# Nanobody variants against an SMI1/KNR4 family protein

The target was an SMI1/KNR4 family protein from Pseudomonadota.

Target sequence: MTIQGLVNVLTPPGSPFESGHGKRWPKFEGEIAFPADYIEFINVYGSGRIADFVVIFNPFSNDEGTNFFEQFKQVLEDFRFLEASGGCYNYVVYPEAEGLIPVGVTDNGDYLFWVFDADINSDEWLTAMVSARSPEAEYFNCGLGRLLESVLSGEVKAKSLPDCFPGLIDFEPL

Starting nanobody, numbered sequentially along the chain: QVQLQESGGGLVQPGGSLRLSCAASGTIISSTWMGWYRQAPGKERELVASILSSGITQYAESVEGRFTISRDNVKNTLYLQMNSLKPEDTAMYYCRDKRKNSWGQGTQVTVSS

Modelled complex:
């Protein structure tokens, strides 16, 4: 299991809500498989709150605010509107090279992203975070499962997360 | 106009080393996403290594631990240090600005005894 390190830090729920297990996974933009660690995460955890602060978007969610595809569309539309209105950012969004793909959000409106690369398998995509208070992206040299493990264990201190994060390390199904 | 000029290729014995250079103009390599690609005869062009604008590097599994991508922001030059070369590393090597989709003309690397 590619997320075993995360499982060791964040106990999975006994009855995952909106689990992807046993379901036919869609392709991202019709052609690209989702990263394997993300598939495992959604299969094992489903929809819920990490440390009562972070939500990872789920393709199988019935809630617009949690559904991966709804949030992907909304976040990219919001960014393009801000950019067209004169915003100056040190990052770009999918489908541009190194473009960000939203995959999660914090209660403060900070986003977690994949860094898109059309030339590699999606399993190798890196991650980034963008704080609501800053127009700059913080990049991480790892995938989503490893990022979550690292910030929950304290191995990595992300700029977009409060100094007191994670507090209680738990997963609460929605 | 982005212009990319590769150099440093040549003939080397297995186990040897080479350093490729890519001199860039019309782009600032520290502000874009740069990559090294290679194409062996009869094969498709493949990504070898890349360096994000942030400085984070990625490598193909086949070269991990042997190749190192780097950049010199003063000279605006991208490098690929190639150690422990194998015959299967024989290819034409290309520099690319991935954001602007601009390619160099390539430099040949041949690993043969």
């Amino acid at each position: 299991m590619t997320i075993q390190g995360l499982v060791n830090v964040l106990t999975p729920p006994g009855s995952p809500f909106e689990s992807g297990h046993g379901k036919r996974w869609p392709k991202f933009e019709g052609e690209i498989a989702f990263p394997a660690d993300y598939i495992e995460f959604i299969n094992v955890y489903g929809s819920g709150r990490i440390a009562d602060f972070v939500v990872i978007f789920n393709p199988f969610s019935n809630d617009e605010g949690t559904n991966f595809f709804e949030q992907f569309k909304q976040v990219l539309e919001d960014f393009r509107f801000l950019e067209a209105s004169g915003g100056c950012y040190n990052y770009v969004v999918y489908p541009e090279a190194e473009g960000l793909i939203p995959v999660g959000v914090t209660d403060n409106g900070d986003y977690l992203f994949w860094v898109f690369d059309a030339d590699i398998n999606s399993d190798e995509w890196l991650t980034a975070m963008v704080s609501a208070r800053s127009p700059e992206a913080e990049y991480f040299n790892c995938g989503l499962g490893r990022l979550l493990e690292s910030v929950l264990s304290g191995e990595v201190k992300a700029k977009s997360l409060p100094d007191c994060f994670p507090g209680l390390i738990d997963f609460e199904p929605l | 106009q982005v212009q990319l000029q590769e150099s440093g290729g040549g003939l080397v014995q297995p186990g040897g080393s080479l350093r490729l250079s890519c001199a860039a103009s019309g782009t600032i390599i520290s502000s874009t996403w740069m990559g090294w690609y290679r194409q062996a005869p009869g094969k498709e062009r493949e990504l070898v290594a890349s360096i994000l604008s942030s400085g984070i590097t990625q490598y193909a599994e086949s070269v991990e631990g042997r190749f190192t991508i780097s950049r010199d922001n003063v000279k605006n030059t991208l490098y690929l240090q190639m150690n422990s070369l194998k015959p299967e590393d024989t290819a034409m090597y290309y520099c690319r600005d991935k954001r602007k989709n601009s390619w160099g003309q390539g430099t040949q690397v041949t690993v043969s005894s």

All structures, and the binding effects judged from their interfaces, were computed rather than measured.

## 1. L52A/S54D/I56L/R99H

Seemingly, the L52A/S54D/I56L/R99H variant's predicted affinity was far lower than that of the starting nanobody, which served as the reference. In the reference, binder L52 and I56 both lay against target L126, binder S54 touched target Y139, and binder R99 formed a salt bridge with target E98. The variant could not be placed reliably, so its contacts were unknown. Alanine offered less hydrophobic surface, while aspartate and a mostly neutral histidine probably suited this acidic site poorly.

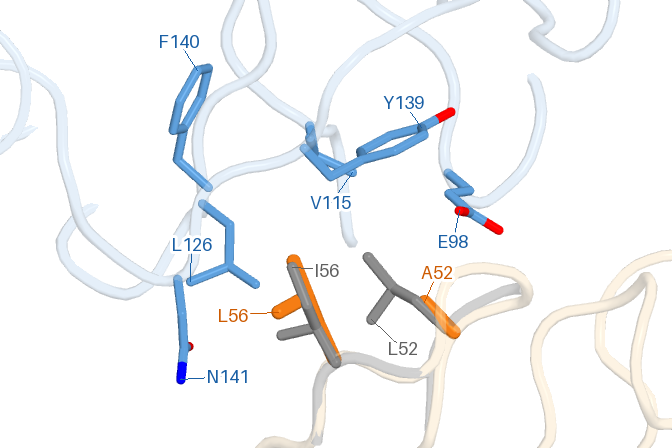
I56L and L52A, overlaid on the reference pose near target E98, L126 and Y139, with old side chains gray, new ones orange and target residues blue. Throughout, dashed lines are the polar contacts of just the one model drawn; a bond that most other predictions lack is treated as absent in the text.

## 2. L52N/S53Y/I56L/K98Y

Modeling suggested that L52N/S53Y/I56L/K98Y greatly loosened binding versus the reference. Binder K98, in CDR3, had formed salt bridges with target D117 and D119, and binder S53, in CDR2, had hydrogen-bonded to target E98. No dependable pose emerged, but one tyrosine removed a positive charge and the other may have been too bulky to replace serine.

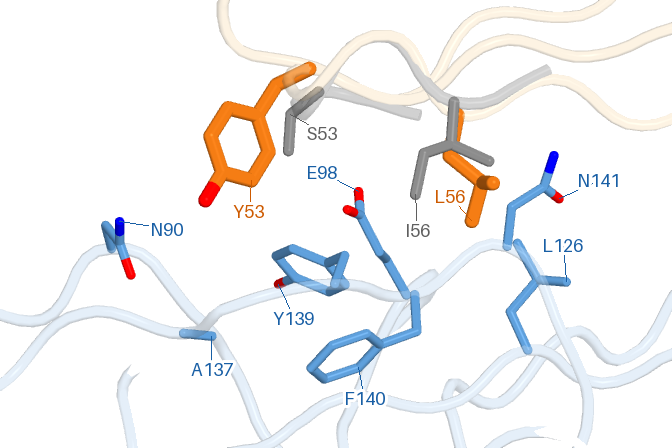
I56L and S53Y, overlaid on the reference pose near target E98, L126 and Y139.

## 3. L52Y/S53H/S54W/R99Y

Predicted binding with L52Y/S53H/S54W/R99Y worsened sharply. Three consecutive CDR2 residues that had contacted target E98, L126 and Y139 acquired rings, and binder R99 lost the charge it had paired with target E98. Crowding and poorer charge matching were both plausible, although the variant's placement was too uncertain to confirm either.

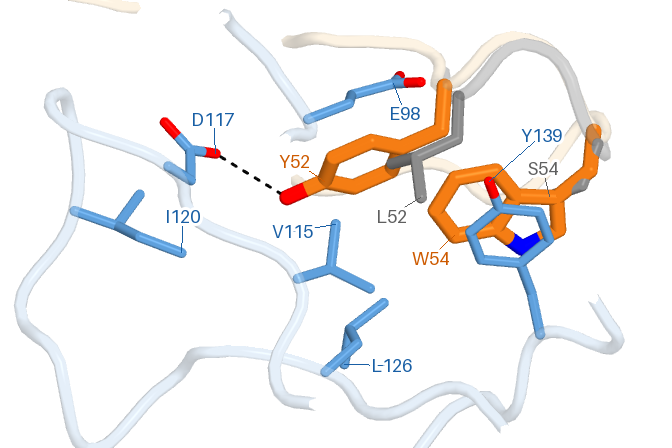
L52Y and S54W, with target E98, D117, L126 and Y139.

## 4. S53T/S54E/T57Y/K98I

The S53T/S54E/T57Y/K98I variant's computed affinity decreased greatly, and its pose was unresolved. Binder T57 had only grazed target N141, whereas binder K98 had engaged two target aspartates. Removing that lysine while adding a glutamate made the binder more negative, which may have been costly opposite an acidic surface.

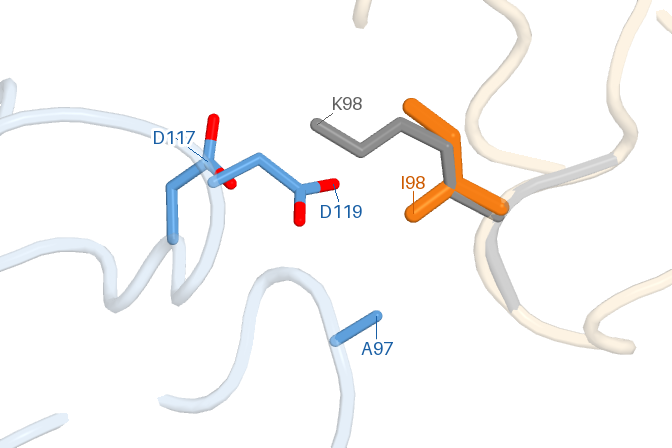
K98I, overlaid on the reference pose near target A97, D117 and D119.

## 5. W33F/Q58K

The W33F/Q58K variant's predicted affinity seemed about the same as that of the reference. In CDR1, the smaller F33 ring kept tryptophan's contacts with target A97, E98 and D117 but no longer reached target F116. Binder K58 still rested on target L126, without the hydrogen bond that glutamine had made to the backbone of target E124.

Binder S53 also gained a backbone hydrogen bond to target E98, so small gains and losses may have cancelled. The starting nanobody remained the reference.

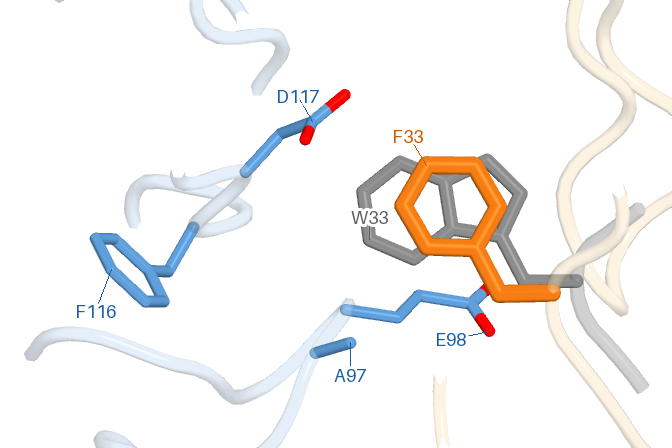
W33F, with target A97, E98, F116 and D117.

## 6. R96Y/R99K

The prediction suggested that R96Y/R99K bound far more loosely than the reference. Both CDR3 arginines had made salt bridges, R96 to target D119 and R99 to target E98. Tyrosine could not supply the first, and lysine kept the charge for the second but lacked arginine's broad, flat hydrogen-bonding group. With two swaps and no trustworthy pose, their effects could not be separated.

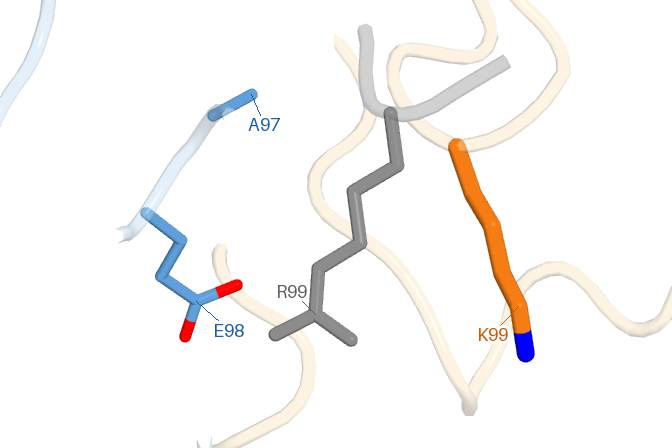
R99K, overlaid on the reference pose near target A97 and E98.

## 7. S53N/S54R/I56V/R99K

Modeled binding with S53N/S54R/I56V/R99K worsened greatly, leaving no clear bound arrangement. The swaps altered binder S53 and R99, both polar partners of target E98, and shortened binder I56, which had covered target L126, Y139, F140 and N141. The variant carried an extra positive charge, so net charge alone was apparently not enough for this site.

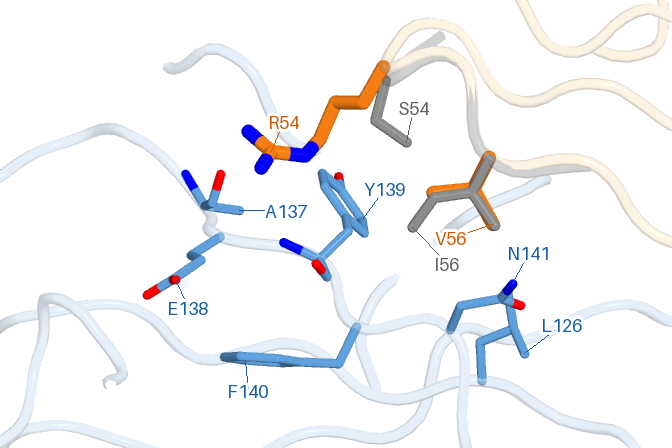
S54R and I56V, overlaid on the reference pose near target L126, Y139 and N141.

## 8. W33F/S54P

The W33F/S54P variant's predicted affinity increased greatly. Binder F33 again contacted target A97, E98 and D117 while giving up F116, and binder S53 again gained a backbone hydrogen bond to target E98. Binder P54 sat against target Y139, as serine had.

Proline may have stiffened CDR2 in a suitable shape and offered the tyrosine ring a more hydrophobic partner. Since W33F had brought no net gain in variant 5, S54P was the likelier contributor, though neither was tested alone. Both swaps were carried forward in the new reference.

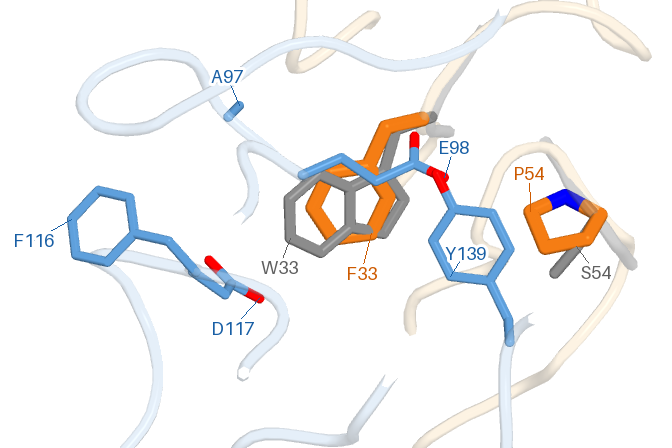
W33F and S54P, with target A97, E98, F116, D117 and Y139.

## 9. F33L/S50A/L52Y/Q58R

Seemingly, the F33L/S50A/L52Y/Q58R variant's computed affinity was higher than that of the reference. Binder L52 had touched only target E98 in that design, whereas Y52 also reached target V115, D117 and L126 and hydrogen-bonded to D117. Tyrosine's ring and hydroxyl appeared to suit this partly hydrophobic, partly acidic patch, although the same swap had not rescued variant 3.

Binder L33 stayed against target A97 and E98 but withdrew from D117, perhaps making room for the tyrosine. Binder R58 kept the hydrogen bond to the target E124 backbone and exchanged contact with target L126 for a hydrogen bond to N141. Binder position 50 made no consistent contact before or after. No single swap could be credited, and all four were carried forward in the new reference.

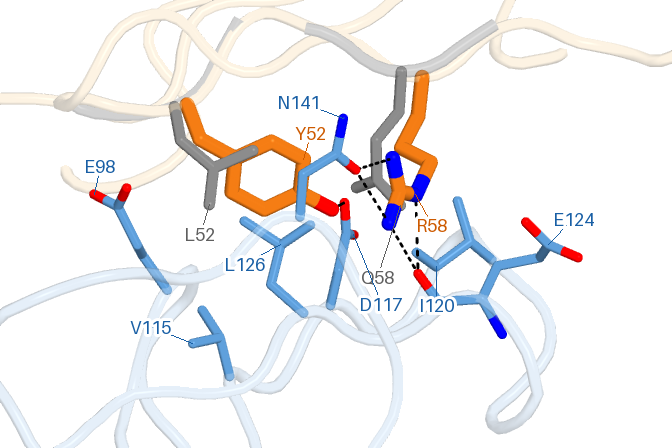
L52Y and Q58R, with target V115, D117, E124, L126 and N141.

## 10. L33R/S53E/I56T/K98I

Modeling indicated that L33R/S53E/I56T/K98I loosened binding greatly versus the reference, and it yielded no reliable contacts. S53E put a carboxylate where serine had hydrogen-bonded to target E98, inviting repulsion, and K98I removed the charge facing target D117 and D119. Making the binder's hydrophobic L33 and I56 more polar may have added to the loss.

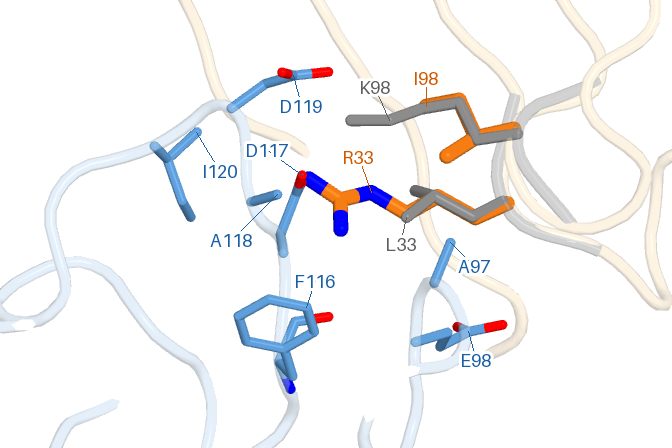
L33R and K98I, overlaid on the reference pose near target A97, E98, D117 and D119.

## 11. Y52L/P54S

Predicted binding with Y52L/P54S worsened sharply. Both swaps restored starting residues, yet in this background the binder had no well-defined pose. Leucine could not reproduce the hydrogen bond from binder Y52 to target D117, and serine lacked proline's rigid ring beside target Y139. The result supported the importance of this CDR2 pair without showing which member mattered more.

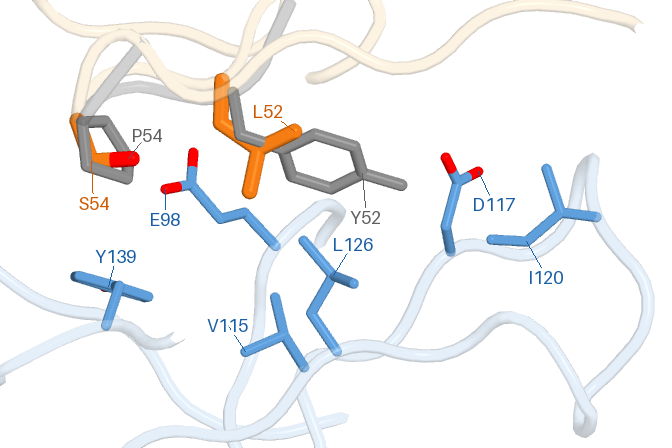
Y52L and P54S, with target V115, D117, L126 and Y139.

## 12. S53Y/P54R/R58E/R99K

The S53Y/P54R/R58E/R99K variant's modeled affinity decreased greatly, and its position on the target was uncertain. R58E reversed the charge of a binder side chain that had hydrogen-bonded to target N141 and the E124 backbone. The other swaps replaced two partners of target E98 and the proline beside target Y139, so several contacts probably suffered together.

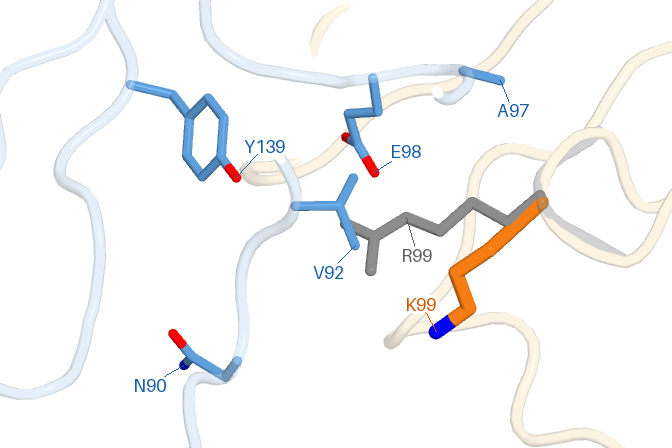
R99K, overlaid on the reference pose near target A97 and E98.

## 13. L33F/R58Q

The L33F/R58Q variant's predicted affinity appeared far lower than that of the reference. Binder F33 regained contact with target D117, while the unchanged binder Y52 lost both its packing and its hydrogen bond there. Binder Q58 kept the bond to the target E124 backbone and touched L126, but did not bond to N141. Binder R99 also lost its packing against target E98.

Rings at binder positions 33 and 52 may have competed for the space around target D117, which would explain why phenylalanine had been acceptable alongside L52. R58Q could also have contributed.

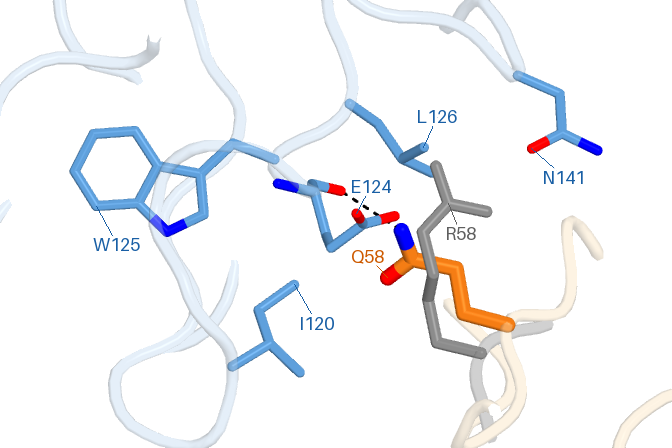
R58Q, with target E124, L126 and N141.

## 14. Y52A/S53Q/I56V/R58N

The prediction pointed to much looser binding for Y52A/S53Q/I56V/R58N than for the reference. Three swaps shortened CDR2 side chains that had together reached target V115, D117, E124, L126 and N141, while S53Q lengthened a partner of target E98. A poorer surface fit was likely, but there was no credible pose in which to check it.

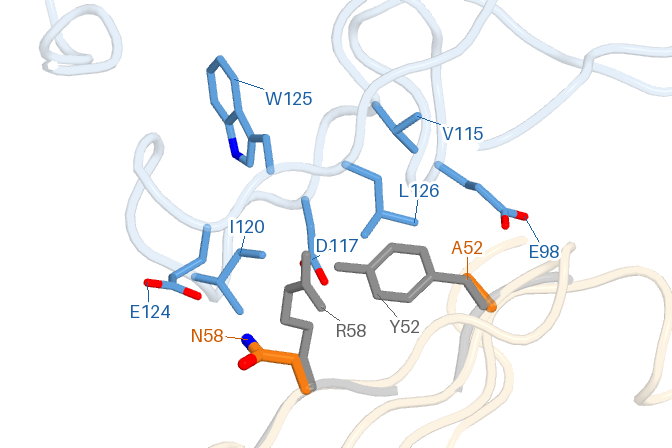
R58N and Y52A, overlaid on the reference pose near target V115, D117, E124 and L126.

## 15. L33I/K98E

Computed binding with L33I/K98E worsened greatly, and the new contacts could not be determined. Binder K98 had bridged target D117 and D119, both of which would be expected to repel glutamate. This was the more obvious explanation, though isoleucine's different branching might also have disturbed the fit against target A97 and E98.

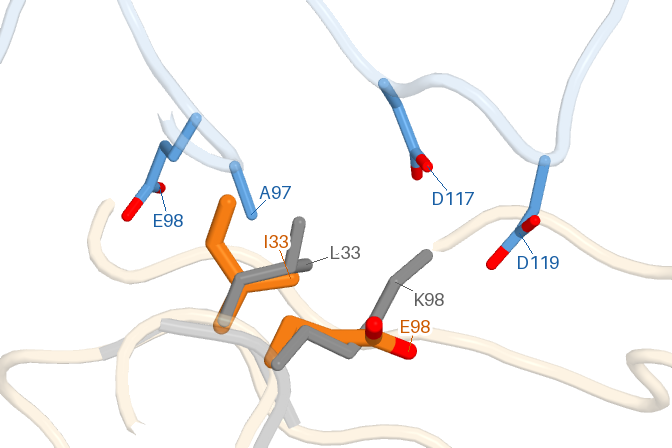
L33I and K98E, overlaid on the reference pose near target A97, E98, D117 and D119.

## 16. T32D/S53R/R96S/R99A

The T32D/S53R/R96S/R99A variant's predicted affinity decreased steeply, with no convincing placement on the target. Binder R96 and R99 had made salt bridges to target D119 and E98 that serine and alanine could not form. T32D added a negative charge at a CDR1 position that had just brushed target E98, and the arginine replacing binder S53 evidently did not compensate.

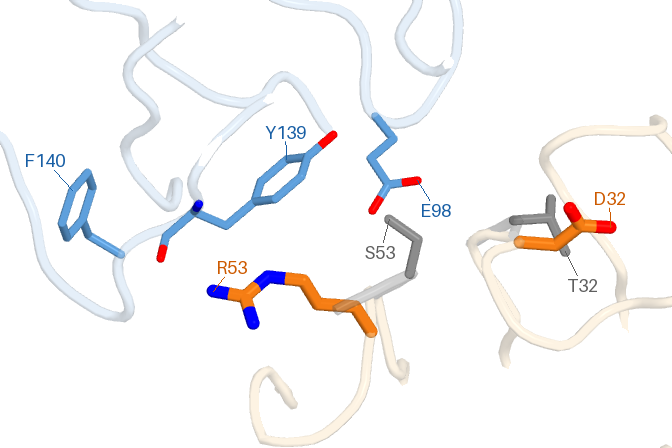
S53R and T32D, overlaid on the reference pose near target E98, Y139 and F140.

## 17. L33V/I56K/R58F/R96A

Seemingly, the L33V/I56K/R58F/R96A variant's modeled affinity was far lower than that of the reference. I56K put a charge where isoleucine had rested on target L126 and Y139, R58F removed the hydrogen-bond donors facing target E124 and N141, and R96A removed a salt-bridge partner of target D119. The pose was unreliable, and any of these, or the shorter binder V33, could have contributed.

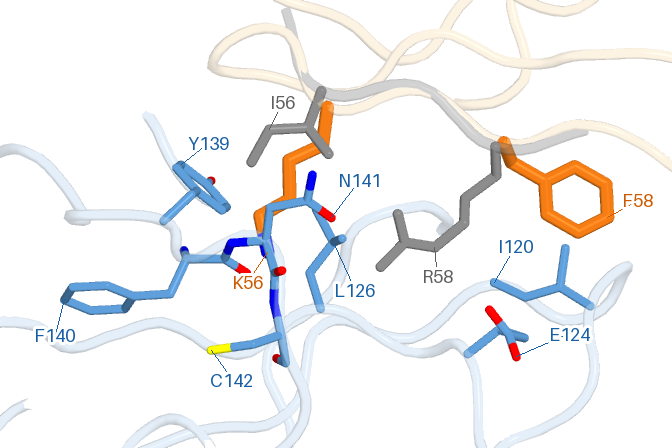
I56K and R58F, overlaid on the reference pose near target E124, L126, Y139 and N141.

## What the predictions favored

The best design was variant 9, which carried W33L/S50A/L52Y/S54P/Q58R relative to the start. Its interface was modeled with confidence, and it was predicted to bind far better than the starting nanobody.

Final sequence: QVQLQESGGGLVQPGGSLRLSCAASGTIISSTLMGWYRQAPGKERELVAAIYSPGITRYAESVEGRFTISRDNVKNTLYLQMNSLKPEDTAMYYCRDKRKNSWGQGTQVTVSS

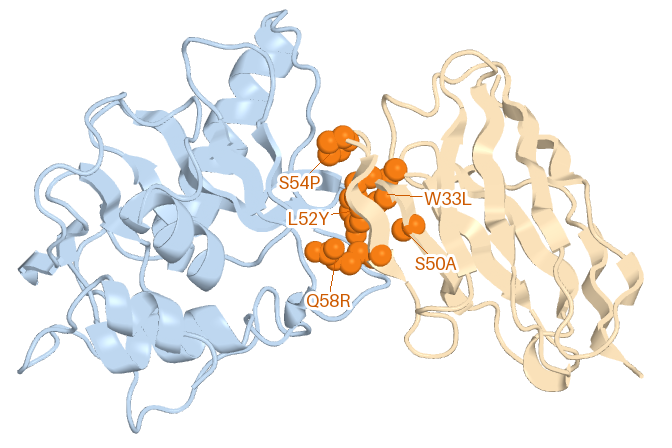
The whole final complex, with the target pale blue, the binder pale orange and side chains that differ from the start as orange spheres.

The predictions favored well-placed positive charges opposite the target's acidic residues: binder R96 at target D119, binder K98 at target D117 and D119, and binder R99 at target E98. The binder's framework residues Y37 and L47 also contacted target D119 but were never varied.

In CDR2, they favored tyrosine at 52 to cover target V115 and L126 and bond to D117, a small serine at 53 to bond to target E98, and proline at 54 against target Y139. A hydrophobic isoleucine at 56 lay over target L126 and Y139, and arginine at 58 reached target N141 and the E124 backbone. At binder position 33, leucine against target A97 and E98 appeared to accommodate Y52 better than phenylalanine did.

The predictions disfavored variants that neutralized or reversed the CDR3 charges, exchanged binder R99 for lysine, replaced binder S53 or I56, or trimmed binder Y52. Every variant combined several swaps, so these preferences were better supported as a set than at any one position.